The target is a RidA family protein from Alphaproteobacteria: MKILNPPTVWTVPEQFRTIYTHALETPAGRTLFVSGQFGVAPDGKMHSDFPEQLGQAMDNVEALLSAAGMELKDVAKTTFFLTRATDLPALGQARRARWASDTPAAVTVIVVAALARPDALIEVEVTAVRP

The starting design is a 68-residue minibinder: SAEEEIEAERQKLEKILEPYRERSDVTAAVELGENEKFVWVDAYAIETDENGEERLLYYYGLVKRRDR

Folding the sequences together gives this model.
């Protein structure tokens, strides 16, 4: 995968340099589209707290990558949907702890009015490519 | 070293958060973290109004690779 960071685009802030890049070009390969993951466990339960929901959503993404014979390094694009801006620090902590990389994916983080499940605080959508 | 850079940033962030910590309506924190590859520090400040509604006032930090 190739990071594109031309000088004509604003600089990624230092605090985020391991968790997103402006653009990521992938060679040809197998493509996996991961539907947005809520913090729903295999037994169908969802915790009420943001850190637990996020942890489970990240676990779900990692399990889906593994089922496709892929790894976190194969993730090209991630989108995080939150319902509360005050959860951004906890999101950052989890991403640095679990999903930081020297070659991070392209990422969007957005706070929305609501998600498709009433108690959902986070949804995580991923696209991965393994050349 | 990455650890030295993170400690310097932690001290800077603690100083930046001092005015926020003087406010009774604000929760402010500086948080360190690490794993095998990286070490980081984050700082945030959250305001809670009289209705219990929260607003993020500050969120900055630094992350460095450990084995450089």
């Amino acid at each position: 995968m190739k990071i594109l960071n031309p000088p004509t685009v604003w600089t990624v802030p230092e605090q985020f340099r391991t968790i997103y890049t402006h653009a990521l070009e992938t060679p040809a390969g197998r493509t996996l589209f991961v539907s947005g993951q809520f913090g729903v466990a295999p037994d169908g339960k969802m915790h009420s707290d943001f850190p637990e929901q996020l942890g489970q959503a990240m676990d779900n993404v990692e399990a889906l990558l593994s089922a496709a014979g892929m790894e976190l390094k194969d993730v090209a694009k991630t989108t995080f949907f939150l319902t509360r801006a005050t959860d951004l620090p906890a999101l950052g902590q989890a991403r640095r702890a679990r999903w930081a990389s020297d070659t991070p994916a392209a990422v969007t983080v957005i706070v929305v009015a609501a998600l498709a499940r009433p108690d959902a605080l986070i949804e995580v959508e991923v696209t991965a490519v393994r050349p | 070293s990455a650890e030295e850079e993170i400690e310097a940033e932690r001290q800077k962030l603690e100083k930046i958060l001092e005015p926020y910590r003087e406010r009774s309506d604000v929760t402010a924190a500086v948080e360190l973290g690490e794993n095998e590859k990286f070490v980081w520090v984050d700082a945030y400040a959250i305001e809670t109004d009289e209705n219990g509604e929260e607003r993020l006032l500050y969120y900055y930090g630094l992350v460095k690779r450990r084995d450089r």

The site takes in a helical stretch of the target from Ala85 to Ala97, the loop from Ala100 to Asp102, and a segment around Gln15, Arg17 and Thr18. The binder meets it with three β-strands. Nothing here was measured in a lab: the structures and all outcomes are computer predictions.

Every change is made in the binder. Each variant is built on and compared with the template, meaning the best design so far.

What happens with p.Phe38Arg/p.Gly61Tyr, in strands 2 and 3? The modelled interface deteriorates. Phe38 rests against the target's Thr18, Ala100 and Ser101, while Gly61 only grazes target Gln15. The variant has no reliable placement, so its contacts are unknown. Losing the aromatic ring could hurt, as could crowding at position 61, but the pair cannot be separated.

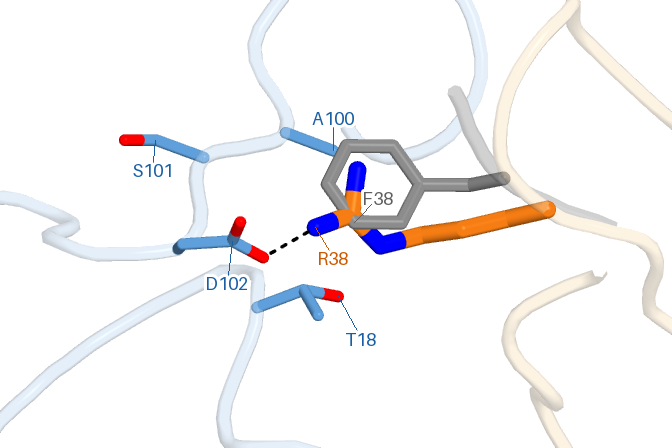
The p.Phe38Arg change near target Thr18, Ala100, Ser101 and Asp102, with the old side chain gray, the new one orange and target residues blue. Here and below, any dashes link polar atoms that lie close in one sampled model; only those that persist from model to model count as bonds in the text.

How does p.Lys64Arg, in strand 3, compare? Predicted binding is essentially unchanged. Lysine and arginine both form a salt bridge with the target's Glu14, so one long, positive side chain seems to serve as well as the other. The template keeps lysine.

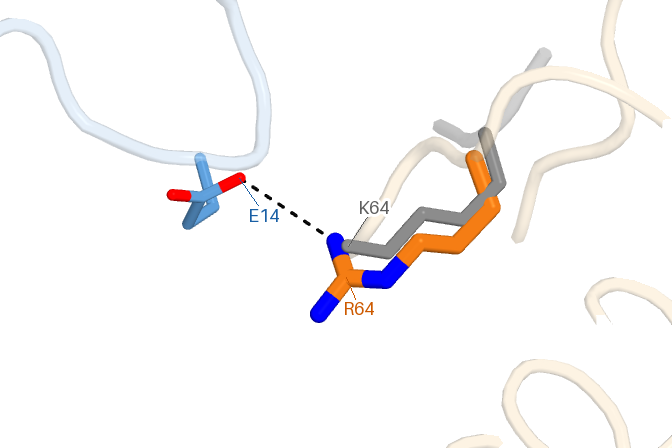
The p.Lys64Arg change beside target Glu14.

What does p.Trp40Val do in strand 2? This variant is expected to be a much weaker binder. Trp40 lies across the target's Gln93, Arg96 and Ala97 and hydrogen-bonds to Gln93. With valine, the binder cannot be positioned with any certainty. A small, branched side chain probably cannot cover the same helical surface, and it has no counterpart to the indole NH.

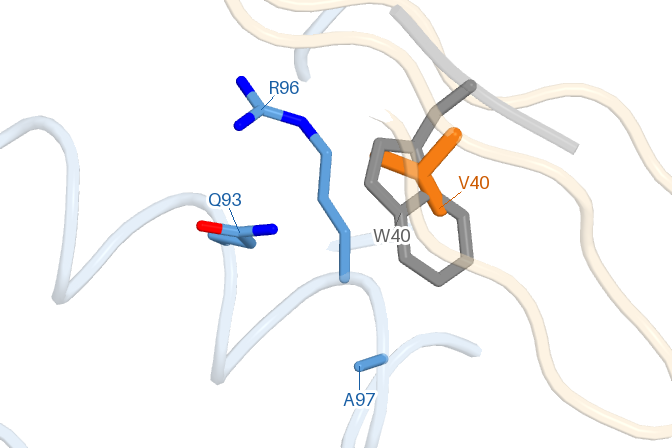
The p.Trp40Val change with target Gln93, Arg96 and Ala97.

And p.Glu31Arg/p.Asn35Glu, both in strand 1? Predicted binding is sharply reduced. Glu31 makes only glancing contact with the target's Gln93, but Asn35 hydrogen-bonds to the backbone of target Arg96 and Ala97. No trustworthy complex emerges for the variant. Asparagine can donate hydrogen bonds to backbone carbonyls and glutamate cannot, which is a plausible cause, although the charge reversal at 31 may contribute.

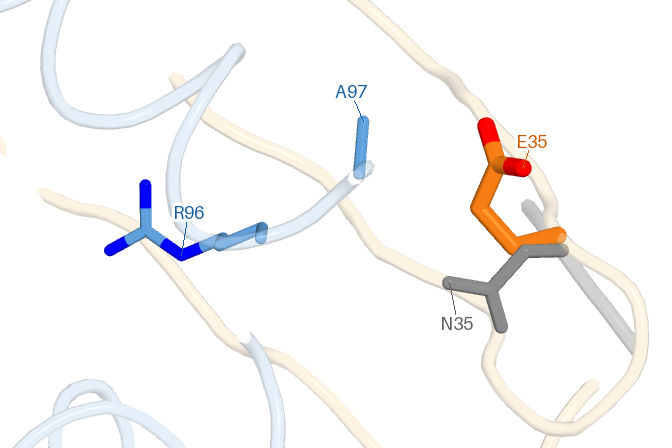
The p.Asn35Glu change near target Arg96 and Ala97.

What follows from p.Tyr60His/p.Val63Leu in strand 3? The modelled interface deteriorates. Histidine at 60, like tyrosine, hardly reaches the target's Gln15. Leu63 keeps valine's contact with target Thr18 and extends to Arg96, while the binder's Tyr59 loses touch with target Phe16. The longer side chain may nudge the strand out of place, but this variant cannot assign the loss to either change.

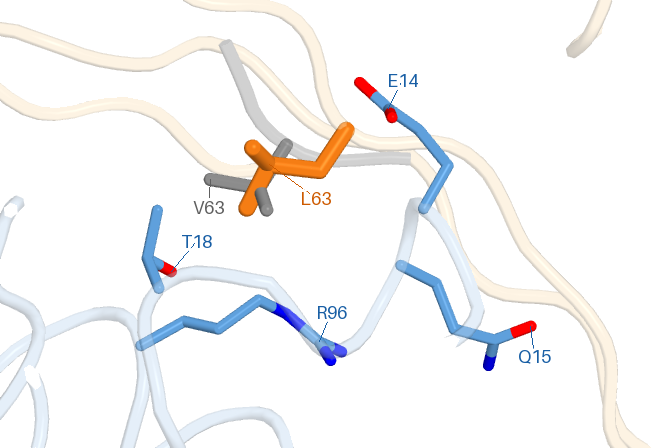
The p.Val63Leu change among target Glu14, Gln15, Thr18 and Arg96.

How does the same strand respond to p.Tyr59Asn/p.Lys64Gly? Predicted binding is reduced. In the template, Tyr59 nestles against the target's Phe16, Leu88 and Pro89, and Lys64 pairs with target Glu14. The variant's position on the target is uncertain. It gives up both a broad ring and a charge, and glycine tends to loosen a strand, so several explanations remain open.

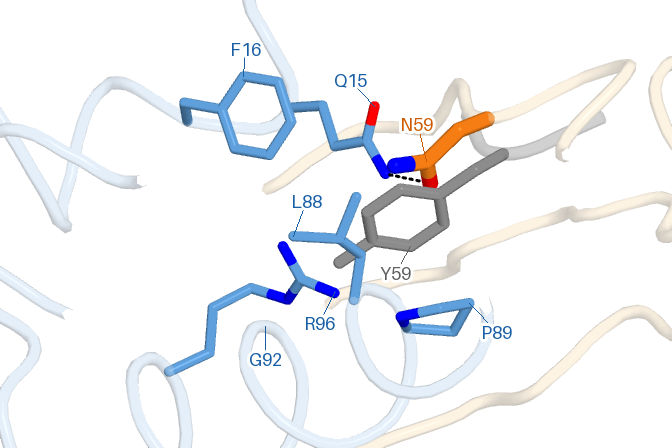
The p.Tyr59Asn change with target residues including Phe16, Leu88 and Pro89.

What is the effect of p.Phe38Tyr/p.Leu62Thr, in strands 2 and 3? The modelled interface improves, and this variant becomes the template. Tyr38 preserves the ring's contacts with the target's Thr18, Ala100 and Ser101 and adds hydrogen bonding to the side chain and backbone of Asp102. Thr62 sits against target Glu14, as leucine did, and now hydrogen-bonds to it. Each change offers a hydroxyl to a nearby acidic residue, so either or both could account for the gain.

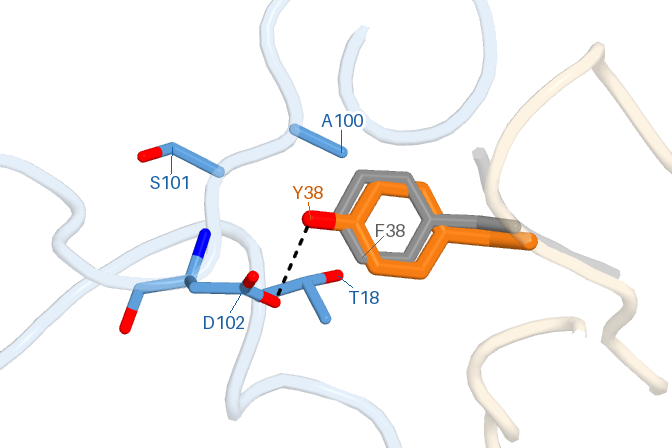
The p.Phe38Tyr change beside target Thr18, Ala100, Ser101 and Asp102.

Where does p.Thr62Ser/p.Lys64Phe, in strand 3, leave the design? Predicted binding stays about level, and the template is retained. Ser62 touches the target's Gln15 instead of bonding to Glu14, and Phe64 trades the Glu14 salt bridge for packing against Glu14 and Gln15. The binder's Asn35 also loses its bond to target Ala97, and its Glu54 lets go of target Thr86. The new packing may offset these losses, or the lost contacts may matter little.

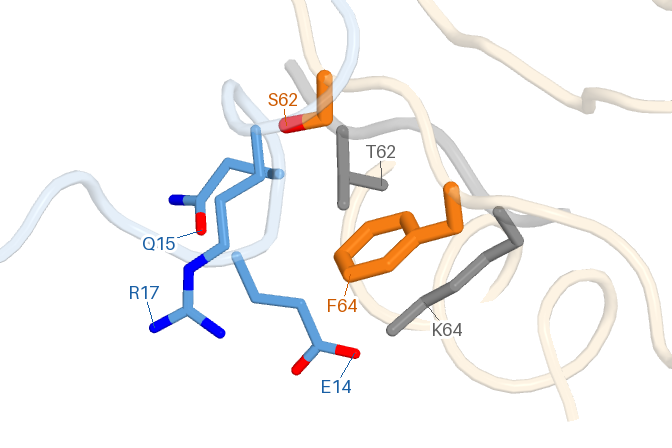
The p.Thr62Ser/p.Lys64Phe changes near target Glu14, Gln15 and Arg17.

What does p.Val63Leu do by itself? The variant is expected to be a weaker binder. In this template, Val63 touches the target's Arg17 and Thr18, and its backbone hydrogen-bonds to Arg17. Leucine keeps Thr18 and reaches Arg96 but loses Arg17.

Elsewhere, binder Tyr59 gains a hydrogen bond to target Arg96, and binder Tyr60 meets target Gln15. However, the binder's Asn35 and Tyr38 lose their bonds to the backbone of target Arg96 and Asp102, respectively, and Tyr38 leaves target Ser101. A larger hydrophobic group seems to unsettle this polar corner, which may also explain the earlier result with Leu63.

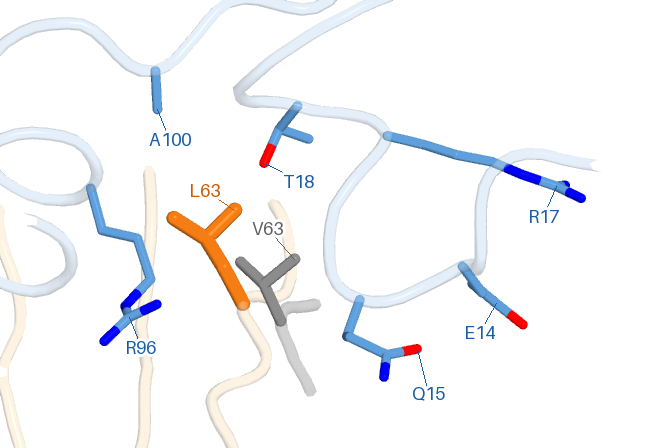
The p.Val63Leu change with target residues including Arg17, Thr18 and Arg96.

How does p.Leu56Met fare in strand 3? Predicted binding is reduced. Both side chains lie against the target's Leu88 and Pro89, so the contacts do not explain the difference. Possibly the branched leucine fits this nonpolar patch more snugly than the flexible methionine.

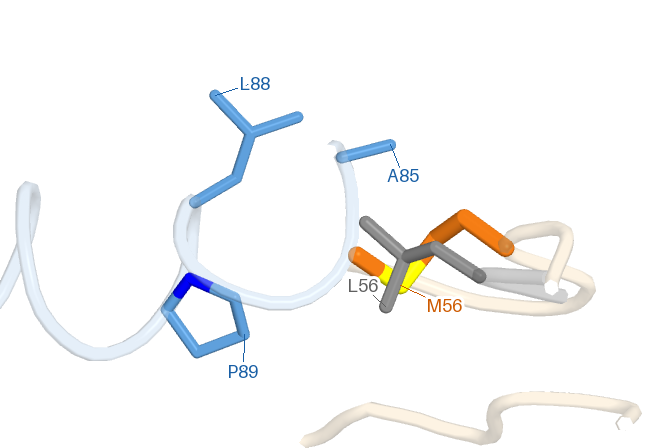
The p.Leu56Met change near target Ala85, Leu88 and Pro89.

What comes of p.Gly61Ser/p.Val63Asp, further along that strand? This variant is expected to be a stronger binder and takes over as the template. Gly61 only brushed the target's Glu14 and Gln15, whereas Ser61 hydrogen-bonds to target Arg96 through both backbone and side chain. Asp63 retains the backbone bond to target Arg17, forms salt bridges with Arg17 and Arg96, and hydrogen-bonds to Thr18.

The binder's Tyr60 and Thr62 also settle against target Gln15, although its Asn35 loses the bond to target Arg96 and its Trp40 parts from target Gln93. A carboxylate between arginines makes good chemical sense, but serine may share the credit.

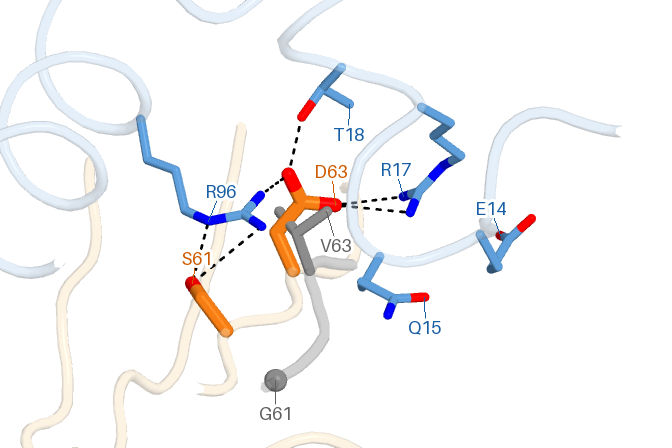
The p.Gly61Ser/p.Val63Asp changes with target residues including Arg17, Thr18 and Arg96.

What about p.Tyr38Lys/p.Trp40Ala in strand 2? The modelled interface deteriorates severely, and no dependable binding arrangement is found. The changes remove Tyr38 from the target's Thr18 and the Ala100 to Asp102 loop, and Trp40 from target Arg96 and Ala97. Shrinking Trp40 was very costly on its own earlier, so the result says little about lysine at 38.

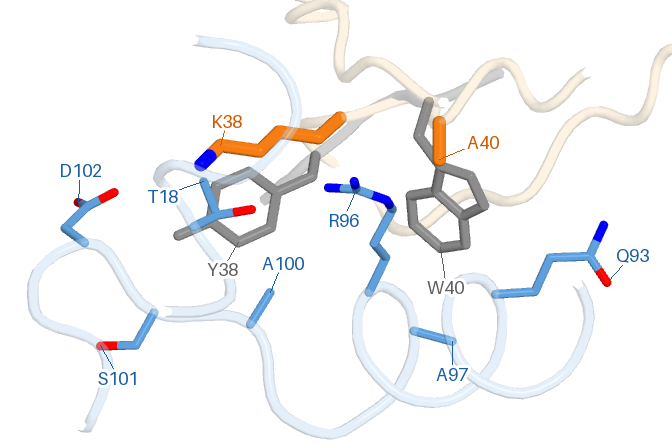
The p.Tyr38Lys/p.Trp40Ala changes near target Thr18, Gln93, Arg96, Ala97 and the Ala100 to Asp102 loop.

How does p.Tyr44Arg/p.Tyr59Phe, in strands 2 and 3, turn out? Predicted binding is greatly reduced. Arg44 still touches the target's Pro89, Phe59 still meets target Leu88 and Pro89, and the binder's Trp40 and Asp42 even gain hydrogen bonds to target Gln93. These contacts do not account for the drop. Arginine may be a poor substitute for a ring against proline, or the hydroxyl of Tyr59 may matter.

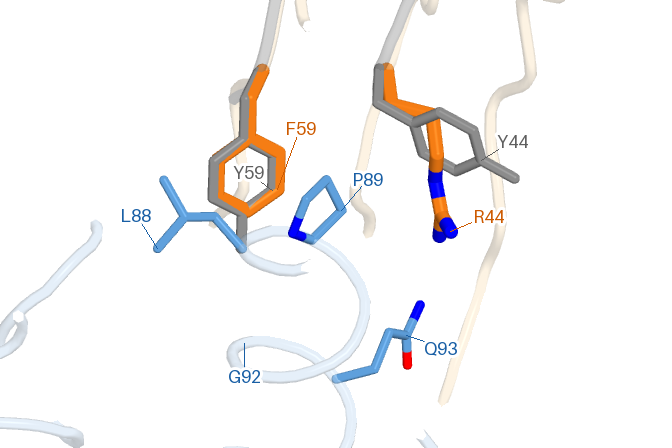
The p.Tyr44Arg/p.Tyr59Phe changes beside target Leu88, Pro89, Gly92 and Gln93.

What does p.Asp42Asn do in strand 2? The modelled interface improves, and the change is carried into the template. Asp42 formed a salt bridge with the target's Arg96 in the starting design, but by now it only skims Arg96 and Gln93. Asn42 hydrogen-bonds to the backbone of target Pro89, and the binder's Trp40 regains its packing and hydrogen bond with target Gln93. The likely reason is that an amide can donate to a backbone carbonyl, which a charged carboxylate cannot.

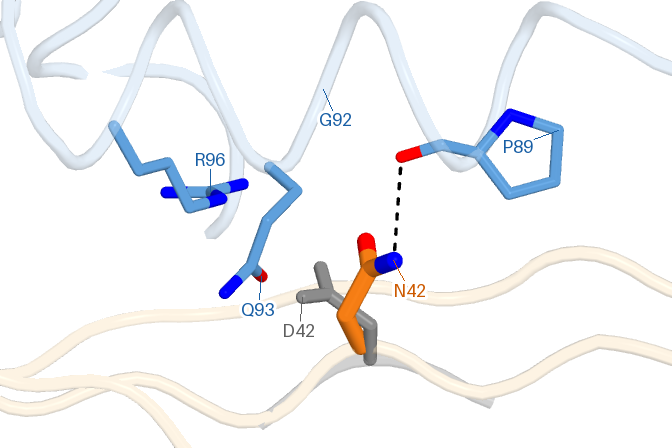
The p.Asp42Asn change with target Pro89, Gly92, Gln93 and Arg96.

What is the result of p.Leu56Arg in strand 3? The variant is expected to be a far weaker binder. Leu56 sits against the target's Thr86, Leu88 and Pro89, while arginine makes only faint contact with these and Ala85. Taken with the methionine result, this suggests that the patch suits a compact hydrophobic side chain better than a long one, especially one carrying a charge.

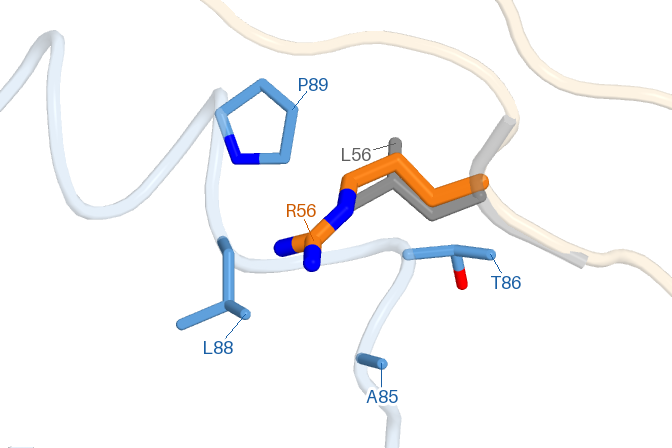
The p.Leu56Arg change near target Ala85, Thr86, Leu88 and Pro89.

How does p.Glu54Pro, also in strand 3, compare? The modelled interface is about as good as before, so the template keeps glutamate. Both residues touch the target's Thr86. Proline often disrupts strands, but this position appears to tolerate it and to have little need of a charge.

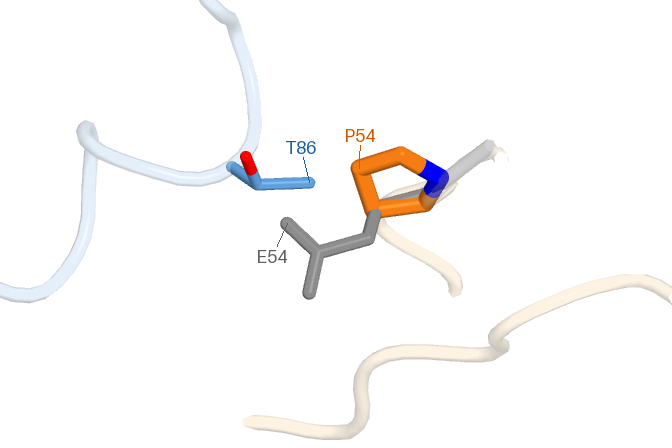
The p.Glu54Pro change beside target Thr86.

And the charge reversal p.Lys64Glu in that strand? Predicted binding is much the same, and the template stands. Lys64 no longer pairs with the target's Glu14, and both it and glutamate merely graze target Arg17. This fits the earlier arginine and phenylalanine variants in suggesting that position 64 contributes little.

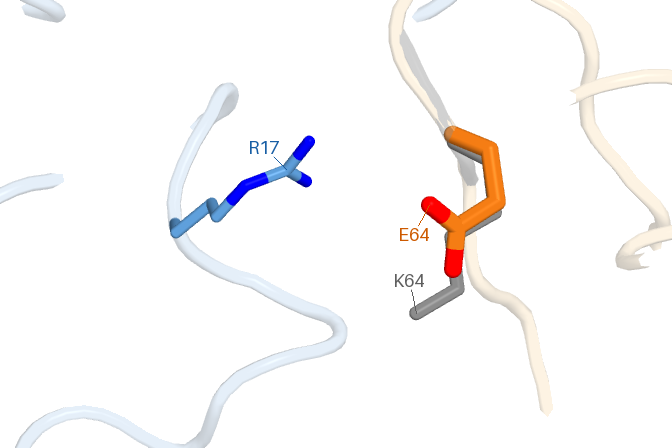
The p.Lys64Glu change beside target Arg17.

The best design overall carries p.Phe38Tyr/p.Asp42Asn/p.Gly61Ser/p.Leu62Thr/p.Val63Asp. It is expected to be a much stronger binder than the starting design, and its interface is predicted with confidence.

Its sequence is: SAEEEIEAERQKLEKILEPYRERSDVTAAVELGENEKYVWVNAYAIETDENGEERLLYYYSTDKRRDR

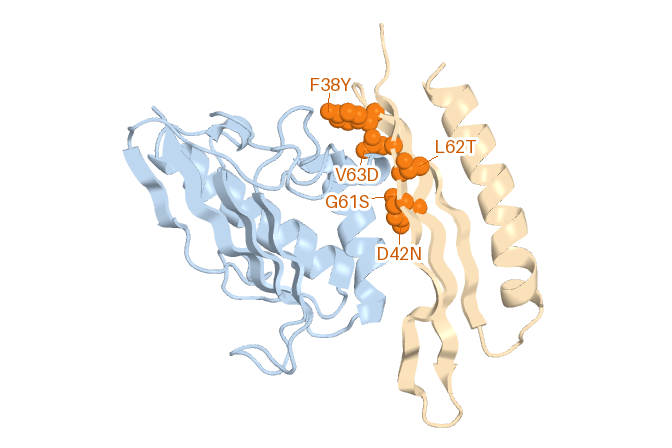
The whole final complex, with the target pale blue, the binder pale orange and the side chains that differ from the start as orange spheres.

For this target, the predictions favor a core of aromatic and hydrophobic side chains. The clearest cases are binder Trp40, over the target's Gln93, Arg96 and Ala97, and binder Leu56, against target Thr86, Leu88 and Pro89. The binder's Tyr44 and Tyr59 flank target Pro89 and look worth keeping, although neither was changed alone.

Around that core, the predictions favor polar groups with well-matched partners. Amides at binder positions 42 and 35 reach the target's backbone at Pro89 and Ala97. Binder Tyr38 covers target Thr18, Ala100 and Ser101 and bonds to Asp102, which also pairs with binder Arg65. Binder Ser61 engages target Arg96, and binder Asp63 bridges target Arg17 and Arg96. Of these, only Asn42 was tested in isolation. Binder positions 54 and 64, and perhaps 62, appear more permissive.

The predictions argue against a small residue at binder position 40, methionine or arginine at 56, and leucine at 63. With less certainty, since the changes came in pairs, they also discourage glutamate at 35, a basic residue in place of the ring at 38 or 44, and a bulky ring at 61.